# Substitutions in a minibinder against the AFAP1 PH domain

Target, the PH domain of rat actin filament-associated protein 1 (AFAP1): DVPTCGYLNVLSNSRWRERWCRVKDSKLILHKDRADLKTHIVSIPLRGCEVIPGLDSKHPLTFRLLRNGQEVAVLEASSSEDMGRWIGILLAETG

Starting 64-residue minibinder: MSEEEIERALALSDEELFRQFIAVHFFGDPNSSEEEMRRGFRYMLRAAGKRKTVYTLLKARAAQ

Modelled complex:
């Protein structure tokens, strides 16, 4: 019963943007907010991705998704609880 | 990671593994309580479904 949606900060064009994130069909789907689910900004396939904790010491709750060695997302949770939750959710899909 | 390291990881209790996550500052937010970090750790284990996968993250963080 681990929730598979919620807000995360996502690094986009050198700025952190809050996005409503969902995992569905082994994809991480980013929406502008929870009220606008019919359109999405980005859909990221998760199979074959790696989850890498951390970005630097100034951003302790960040983690990255890499695909074929390329950074496809940089994400920041709002708490240690959410960080653990999201990393676990993503790990379940990347294998 | 060697087979011996994997076997050691699988032998750790959840509490022992959590303590190693704390030791490497995996949840490095100074404003996080230990209880918040423990909840995140428990969610991570439950959602990931495999202790080996979670242990691999620990080793990757420790190498940073």
């Amino acid at each position: 019963d681990v929730p598979t949606c919620g807000y995360l900060n996502v690094l986009s064009n050198s700025r952190w943007r809050e996005r409503w994130c969902r995992v569905k069909d082994s994809k991480l789907i980013l929406h502008k907010d929870r009220a606008d689910l019919k359109t999405h900004i980005v859909s990221i396939p998760l199979r074959g991705c790696e989850v890498i904790p951390g970005l630097d010491s100034k951003h302790p709750l960040t983690f990255r998704l890499l695909r074929n060695g390329q950074e496809v997302a940089v994400l920041e949770a709002s708490s240690s609880e959410d960080m653990g939750r999201w990393i676990g959710i993503l790990l379940a899909e990347t294998g | 990671m060697s087979e011996e390291e994997i076997e050691r990881a699988l032998a750790l209790s959840d509490e022992e593994l959590f303590r190693q996550f704390i030791a490497v500052h995996f949840f490095g937010d100074p404003n996080s309580s230990e209880e918040e970090m423990r909840r995140g750790f428990r969610y991570m284990l439950r959602a990931a479904g495999k202790r080996k996968t979670v242990y691999t993250l620990l080793k990757a963080r420790a190498a940073q």

The site centred on a target helix bearing S80, E81, G84, I87, G88 and L91, alongside strand residue P53 and loop residues P60 and L61. The binder laid helix 3 against this helix, helix 4 against target L91 and P53, and a loop carrying F26 and F27 across P53, S80, G84 and I87.

All structures and binding effects described here were computed, not measured. Each candidate was made from the reference, the best design so far, and compared with it. Substitutions carried forward only when a candidate became the reference.

## F27W, M37H, R39Y

Predicted binding was reduced. In helix 3, binder Y39 still lay against target E81 but could not keep arginine's salt bridge. In the loop, W27 lost phenylalanine's contact with target G84, and S32 lost its hydrogen bond to target S80. H37 stayed peripheral.

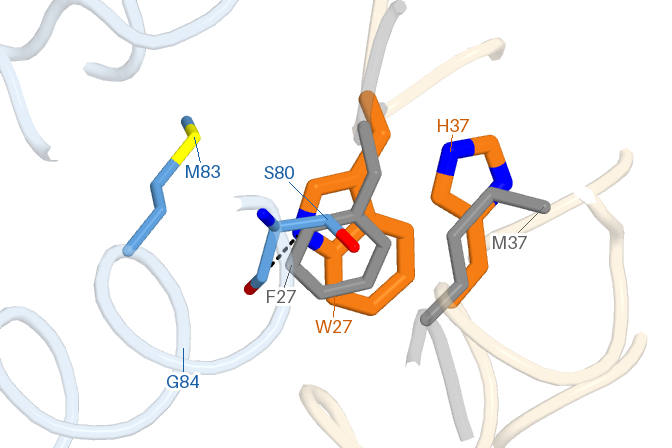
F27W and M37H near target S80, M83 and G84, with old side chains gray, new ones orange and target residues blue. Dashes in these pictures mark polar contacts in a single prediction; the discussion ignores those that don't recur across predictions.

## G40R, Q64Y

This candidate was predicted to bind far worse and could not be placed reliably. G40, in helix 3, had sat just off target S80, E81, G84 and R85, probably leaving no room for arginine. Terminal Q64 had only grazed the target strand.

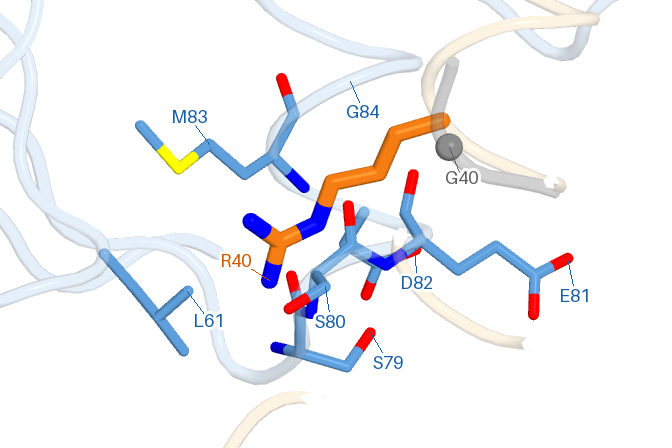
G40R laid onto the reference pose, near target S80, E81 and G84.

## F27Q, E36L, M44Q

Predicted binding was sharply reduced, and no dependable complex emerged. Binder F27 and M44 had together covered target G84, I87 and G88, whereas E36 was marginal. Glycines leave a flat patch on a helix, which polar glutamines may cover less favorably than hydrophobic side chains.

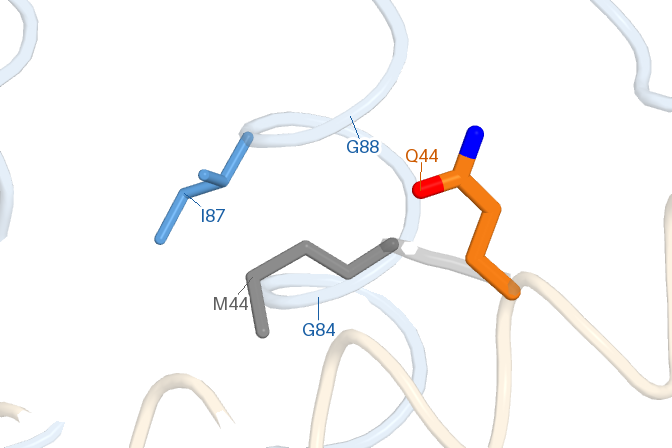
M44Q with target G84, I87 and G88.

## G40Q, M44Y, R46I

These helix 3 substitutions greatly reduced predicted binding and left the binder's placement uncertain. Q40 and Y44 both added bulk facing target G84, plausibly holding the helices apart. Binder R46 had rested on target V2.

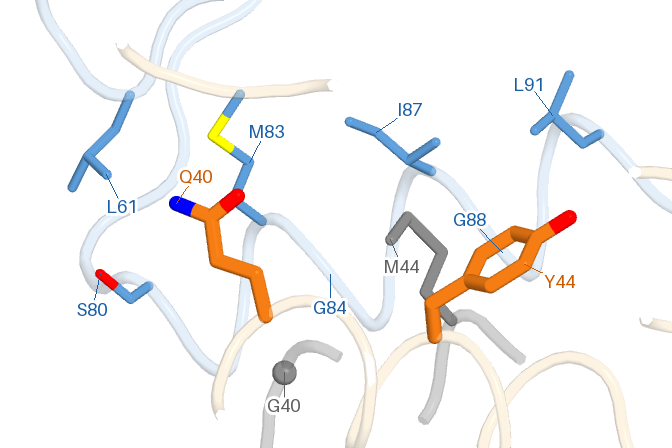
M44Y and G40Q with target S80, G84, I87 and G88.

## F26Y, E36H, T53Y

The candidate was predicted to bind worse. Binder Y26 left target P53 and I87 for L55, D56 and S57, perhaps because its hydroxyl suited the nonpolar spot poorly. In helix 4, Y53 extended threonine's contact with target L91 to A92 and G95, while H36 remained marginal.

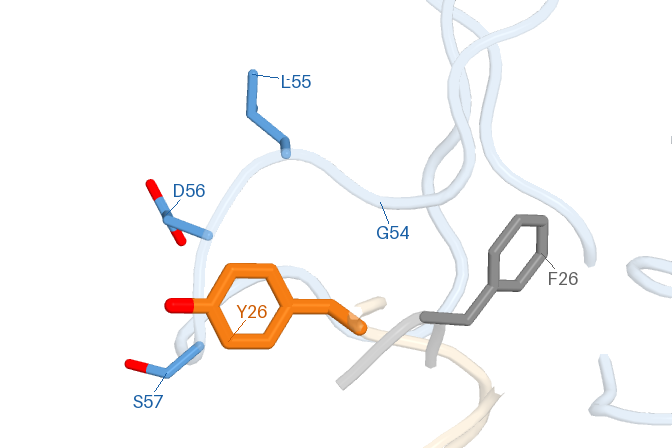
F26Y near target L55, D56 and S57, with the old binder laid onto the new pose.

## R46K, R61A

Predicted binding was improved, and this candidate became the reference. In helix 3, K46 lay against target V2 as arginine had. In helix 4, A61 only brushed target P53, much like R61. These nearly identical contacts did not explain the gain.

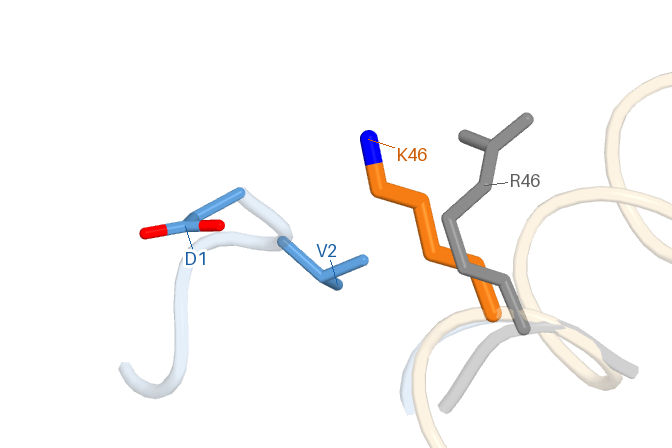
R46K beside target D1 and V2.

## F27I, G28A, Y43L

This set reduced predicted binding. In the binder loop, I27 touched target S57 in place of S80, and A28 made no lasting contact. L43 kept target E81 and R85 but lost V2. Branched isoleucine may fit the target helix less well than a flat ring.

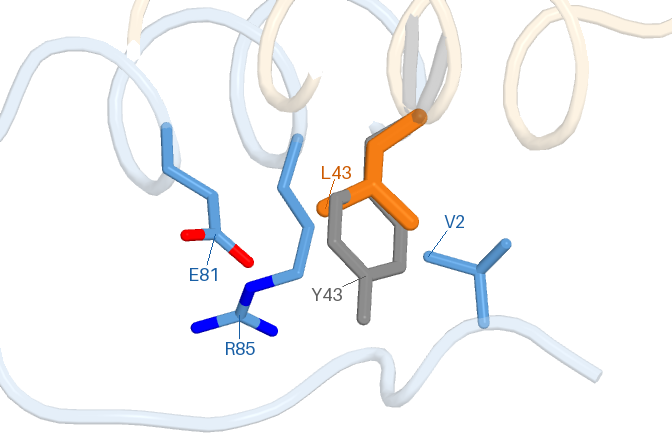
Y43L with target V2, E81 and R85.

## S32Y, A48S

The pair was predicted to bind much worse. Binder Y32 traded serine's hydrogen bond to target S80 for contact with target L61. In helix 3, S48 still met target G88 and L91, but alanine's backbone hydrogen bond with G88 was gone. Either lost bond could have mattered.

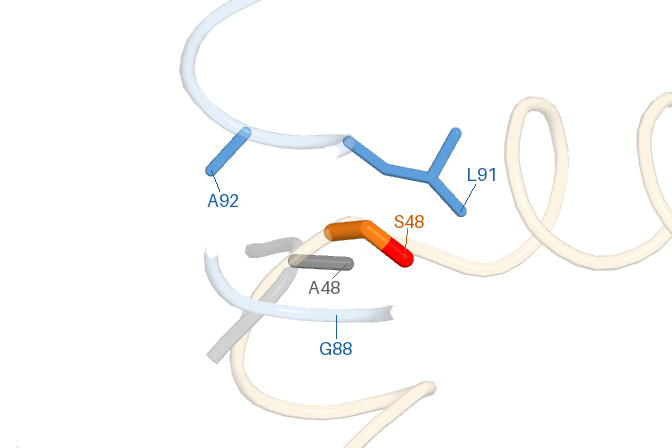
A48S with target G88, L91 and A92.

## A48H, L57E

Predicted binding was strongly reduced, with no trustworthy docking. Binder A48 had fitted closely against target G88, and both A48 and L57 had touched target L91. Histidine was probably too large, and glutamate put a charge beside a hydrophobic side chain.

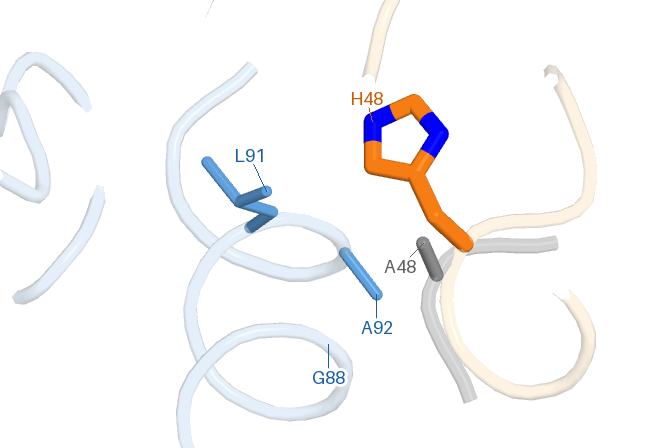
A48H with target G88, L91 and A92.

## M37E, K46R

Predicted binding was essentially unchanged, so the reference stayed. Binder E37 remained at the fringe near target S80, and the restored R46 kept target V2. This hinted that lysine was not essential to the earlier gain.

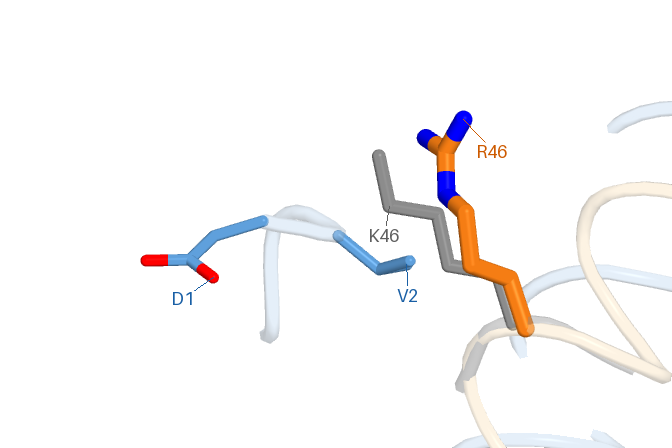
K46R beside target D1 and V2.

## M44L, K46I

This candidate was predicted to bind about as well as the reference and was not kept. Binder L44 held target G84 and I87 while losing G88, and I46 still met target V2. Leucine apparently preserved enough of methionine's hydrophobic cover.

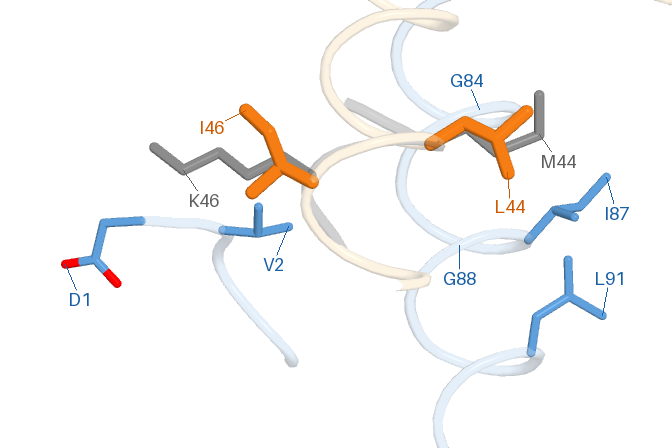
M44L and K46I with target V2, G84, I87 and G88.

## F26R, S32A

These loop substitutions greatly reduced predicted binding. Binder R26 kept target P53 but lost I87, a poor partner for a charged group. A32 lacked the hydroxyl that had bonded to target S80. The two effects could not be separated.

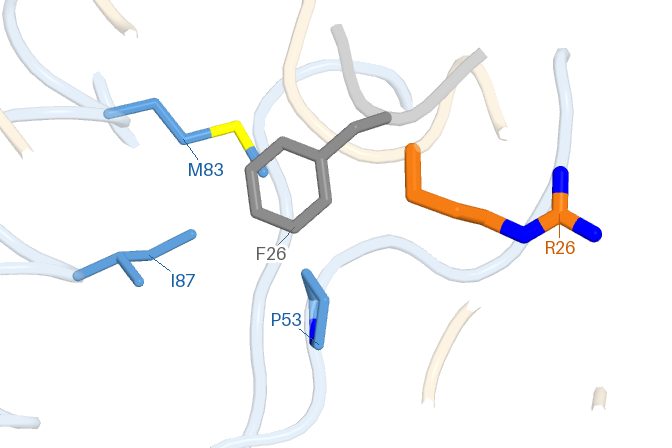
F26R with target P53, M83 and I87.

## Y43W, M44N, T53D

The candidate was predicted to bind far worse. Binder W43 added target P3 and a hydrogen bond to E81, while D53 stayed marginal. N44 bonded to the backbone of target G84 but gave up I87 and G88, and binder F26 also lost I87. The new polar bonds apparently could not replace that packing.

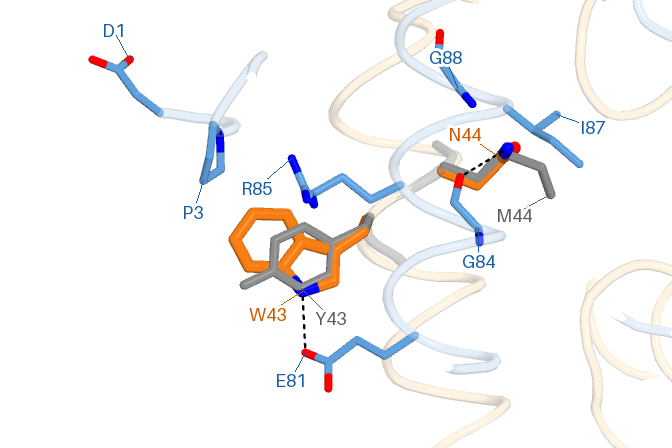
Y43W and M44N with target P3, E81, G84 and I87.

## G28L, G40Y

Predicted binding was severely reduced, and no reliable arrangement was found. Binder G28 had skimmed target P60, and G40 had faced the target helix. As with arginine and glutamine, crowding at position 40 was a likely cause.

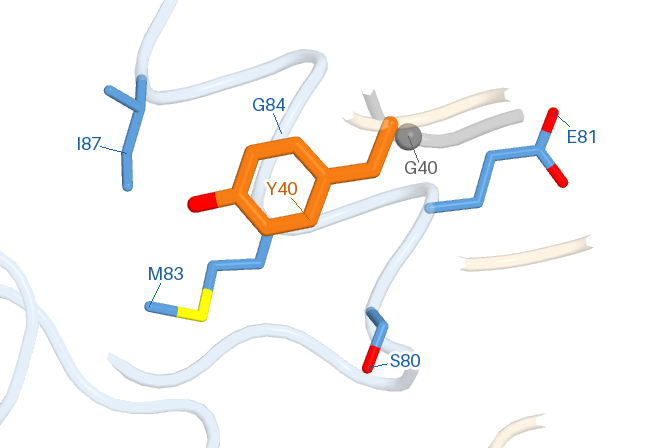
G40Y with target S80, E81, G84 and I87.

## Y43D, T53V, K59V

This candidate was predicted to bind better and became the reference. In helix 4, V59 settled on target I52, where lysine had made no stable contact, and T56 gained a hydrogen bond to the backbone of target V51. V53 stayed marginal. Binder D43 kept target R85 but lost V2 and sat near the like charge of E81. The new strand contacts may have outweighed that repulsion.

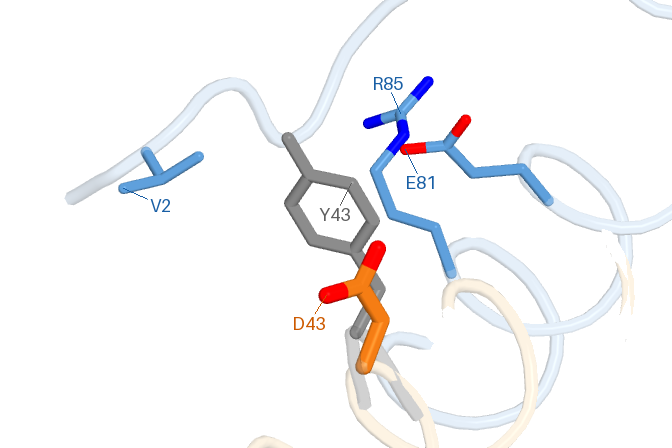
Y43D with target V2, E81 and R85.

## M37L, V59K

Predicted binding was about unchanged, and the reference was retained. The restored binder K59 also lay on target I52 and added a salt bridge with target E50, while L37 stayed peripheral. Valine itself therefore seemed unnecessary for reaching the strand.

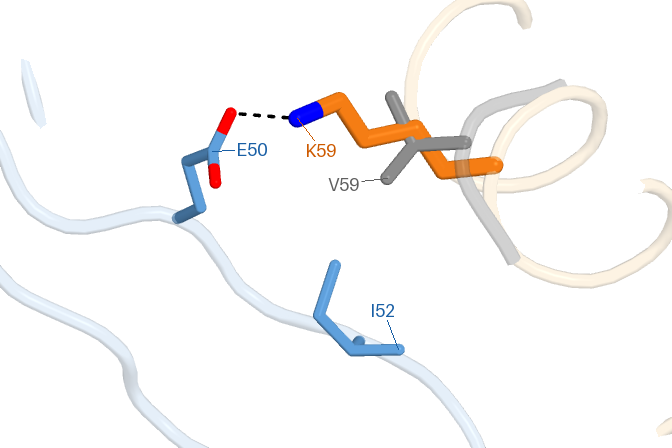
V59K beside target E50 and I52.

## D29I, A47N, A48Q

The candidate was predicted to bind much worse and had no credible placement. Binder A47 and A48 had both pressed against target G88, where larger amides probably could not fit. D29I also removed a charge from the loop beside target P60 and L61.

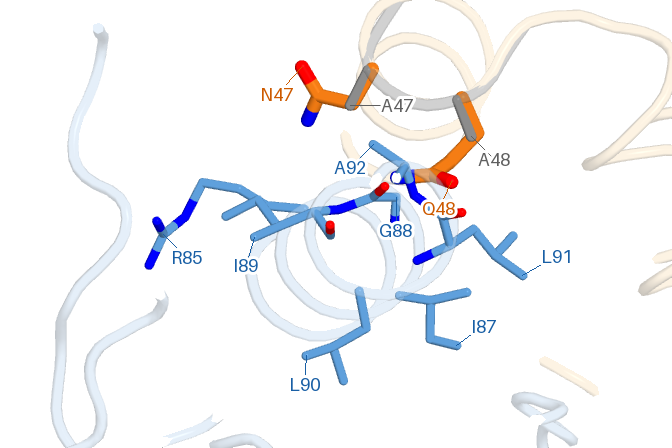
A48Q and A47N laid onto the reference pose, near target G88, L91 and A92.

## Final design: Y43D, R46K, T53V, K59V, R61A

The best design overall, predicted to bind better than the start and with a confidently modelled interface, was: MSEEEIERALALSDEELFRQFIAVHFFGDPNSSEEEMRRGFRDMLKAAGKRKVVYTLLVAAAAQ

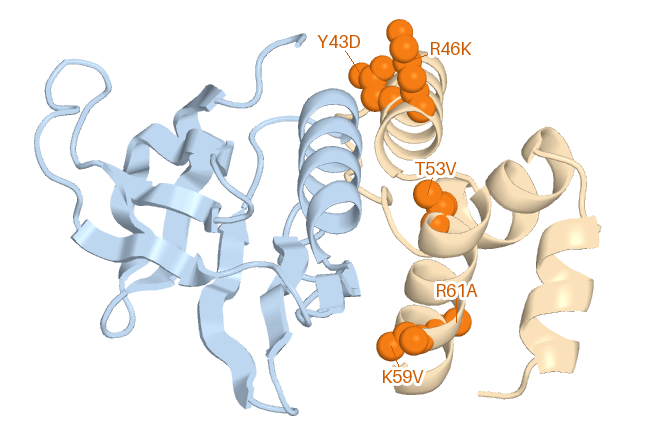
The final complex, with the target pale blue, the binder pale orange and side chains that differ from the start as orange spheres.

## What the predictions favored

Substitutions always came in groups, so preferences at single positions remain inferences. The predictions favored close, mostly hydrophobic cover of target G84, I87, G88 and L91. In the binder, that meant methionine or leucine at 44, glycine at 40 and alanines at 47 and 48. They also favored keeping F26 on target P53, F27 on the target helix, S32 bonded to target S80 and R39 paired with target E81.

Helix 4 contact with target V51 and I52 accompanied improved predicted binding, with either valine or lysine able to serve at 59. Binder positions 37 and 46 tolerated varied chemistry. The predictions disfavored added bulk at 40, 47 or 48, polar or aromatic residues at 44, and replacement of the loop's phenylalanines or S32.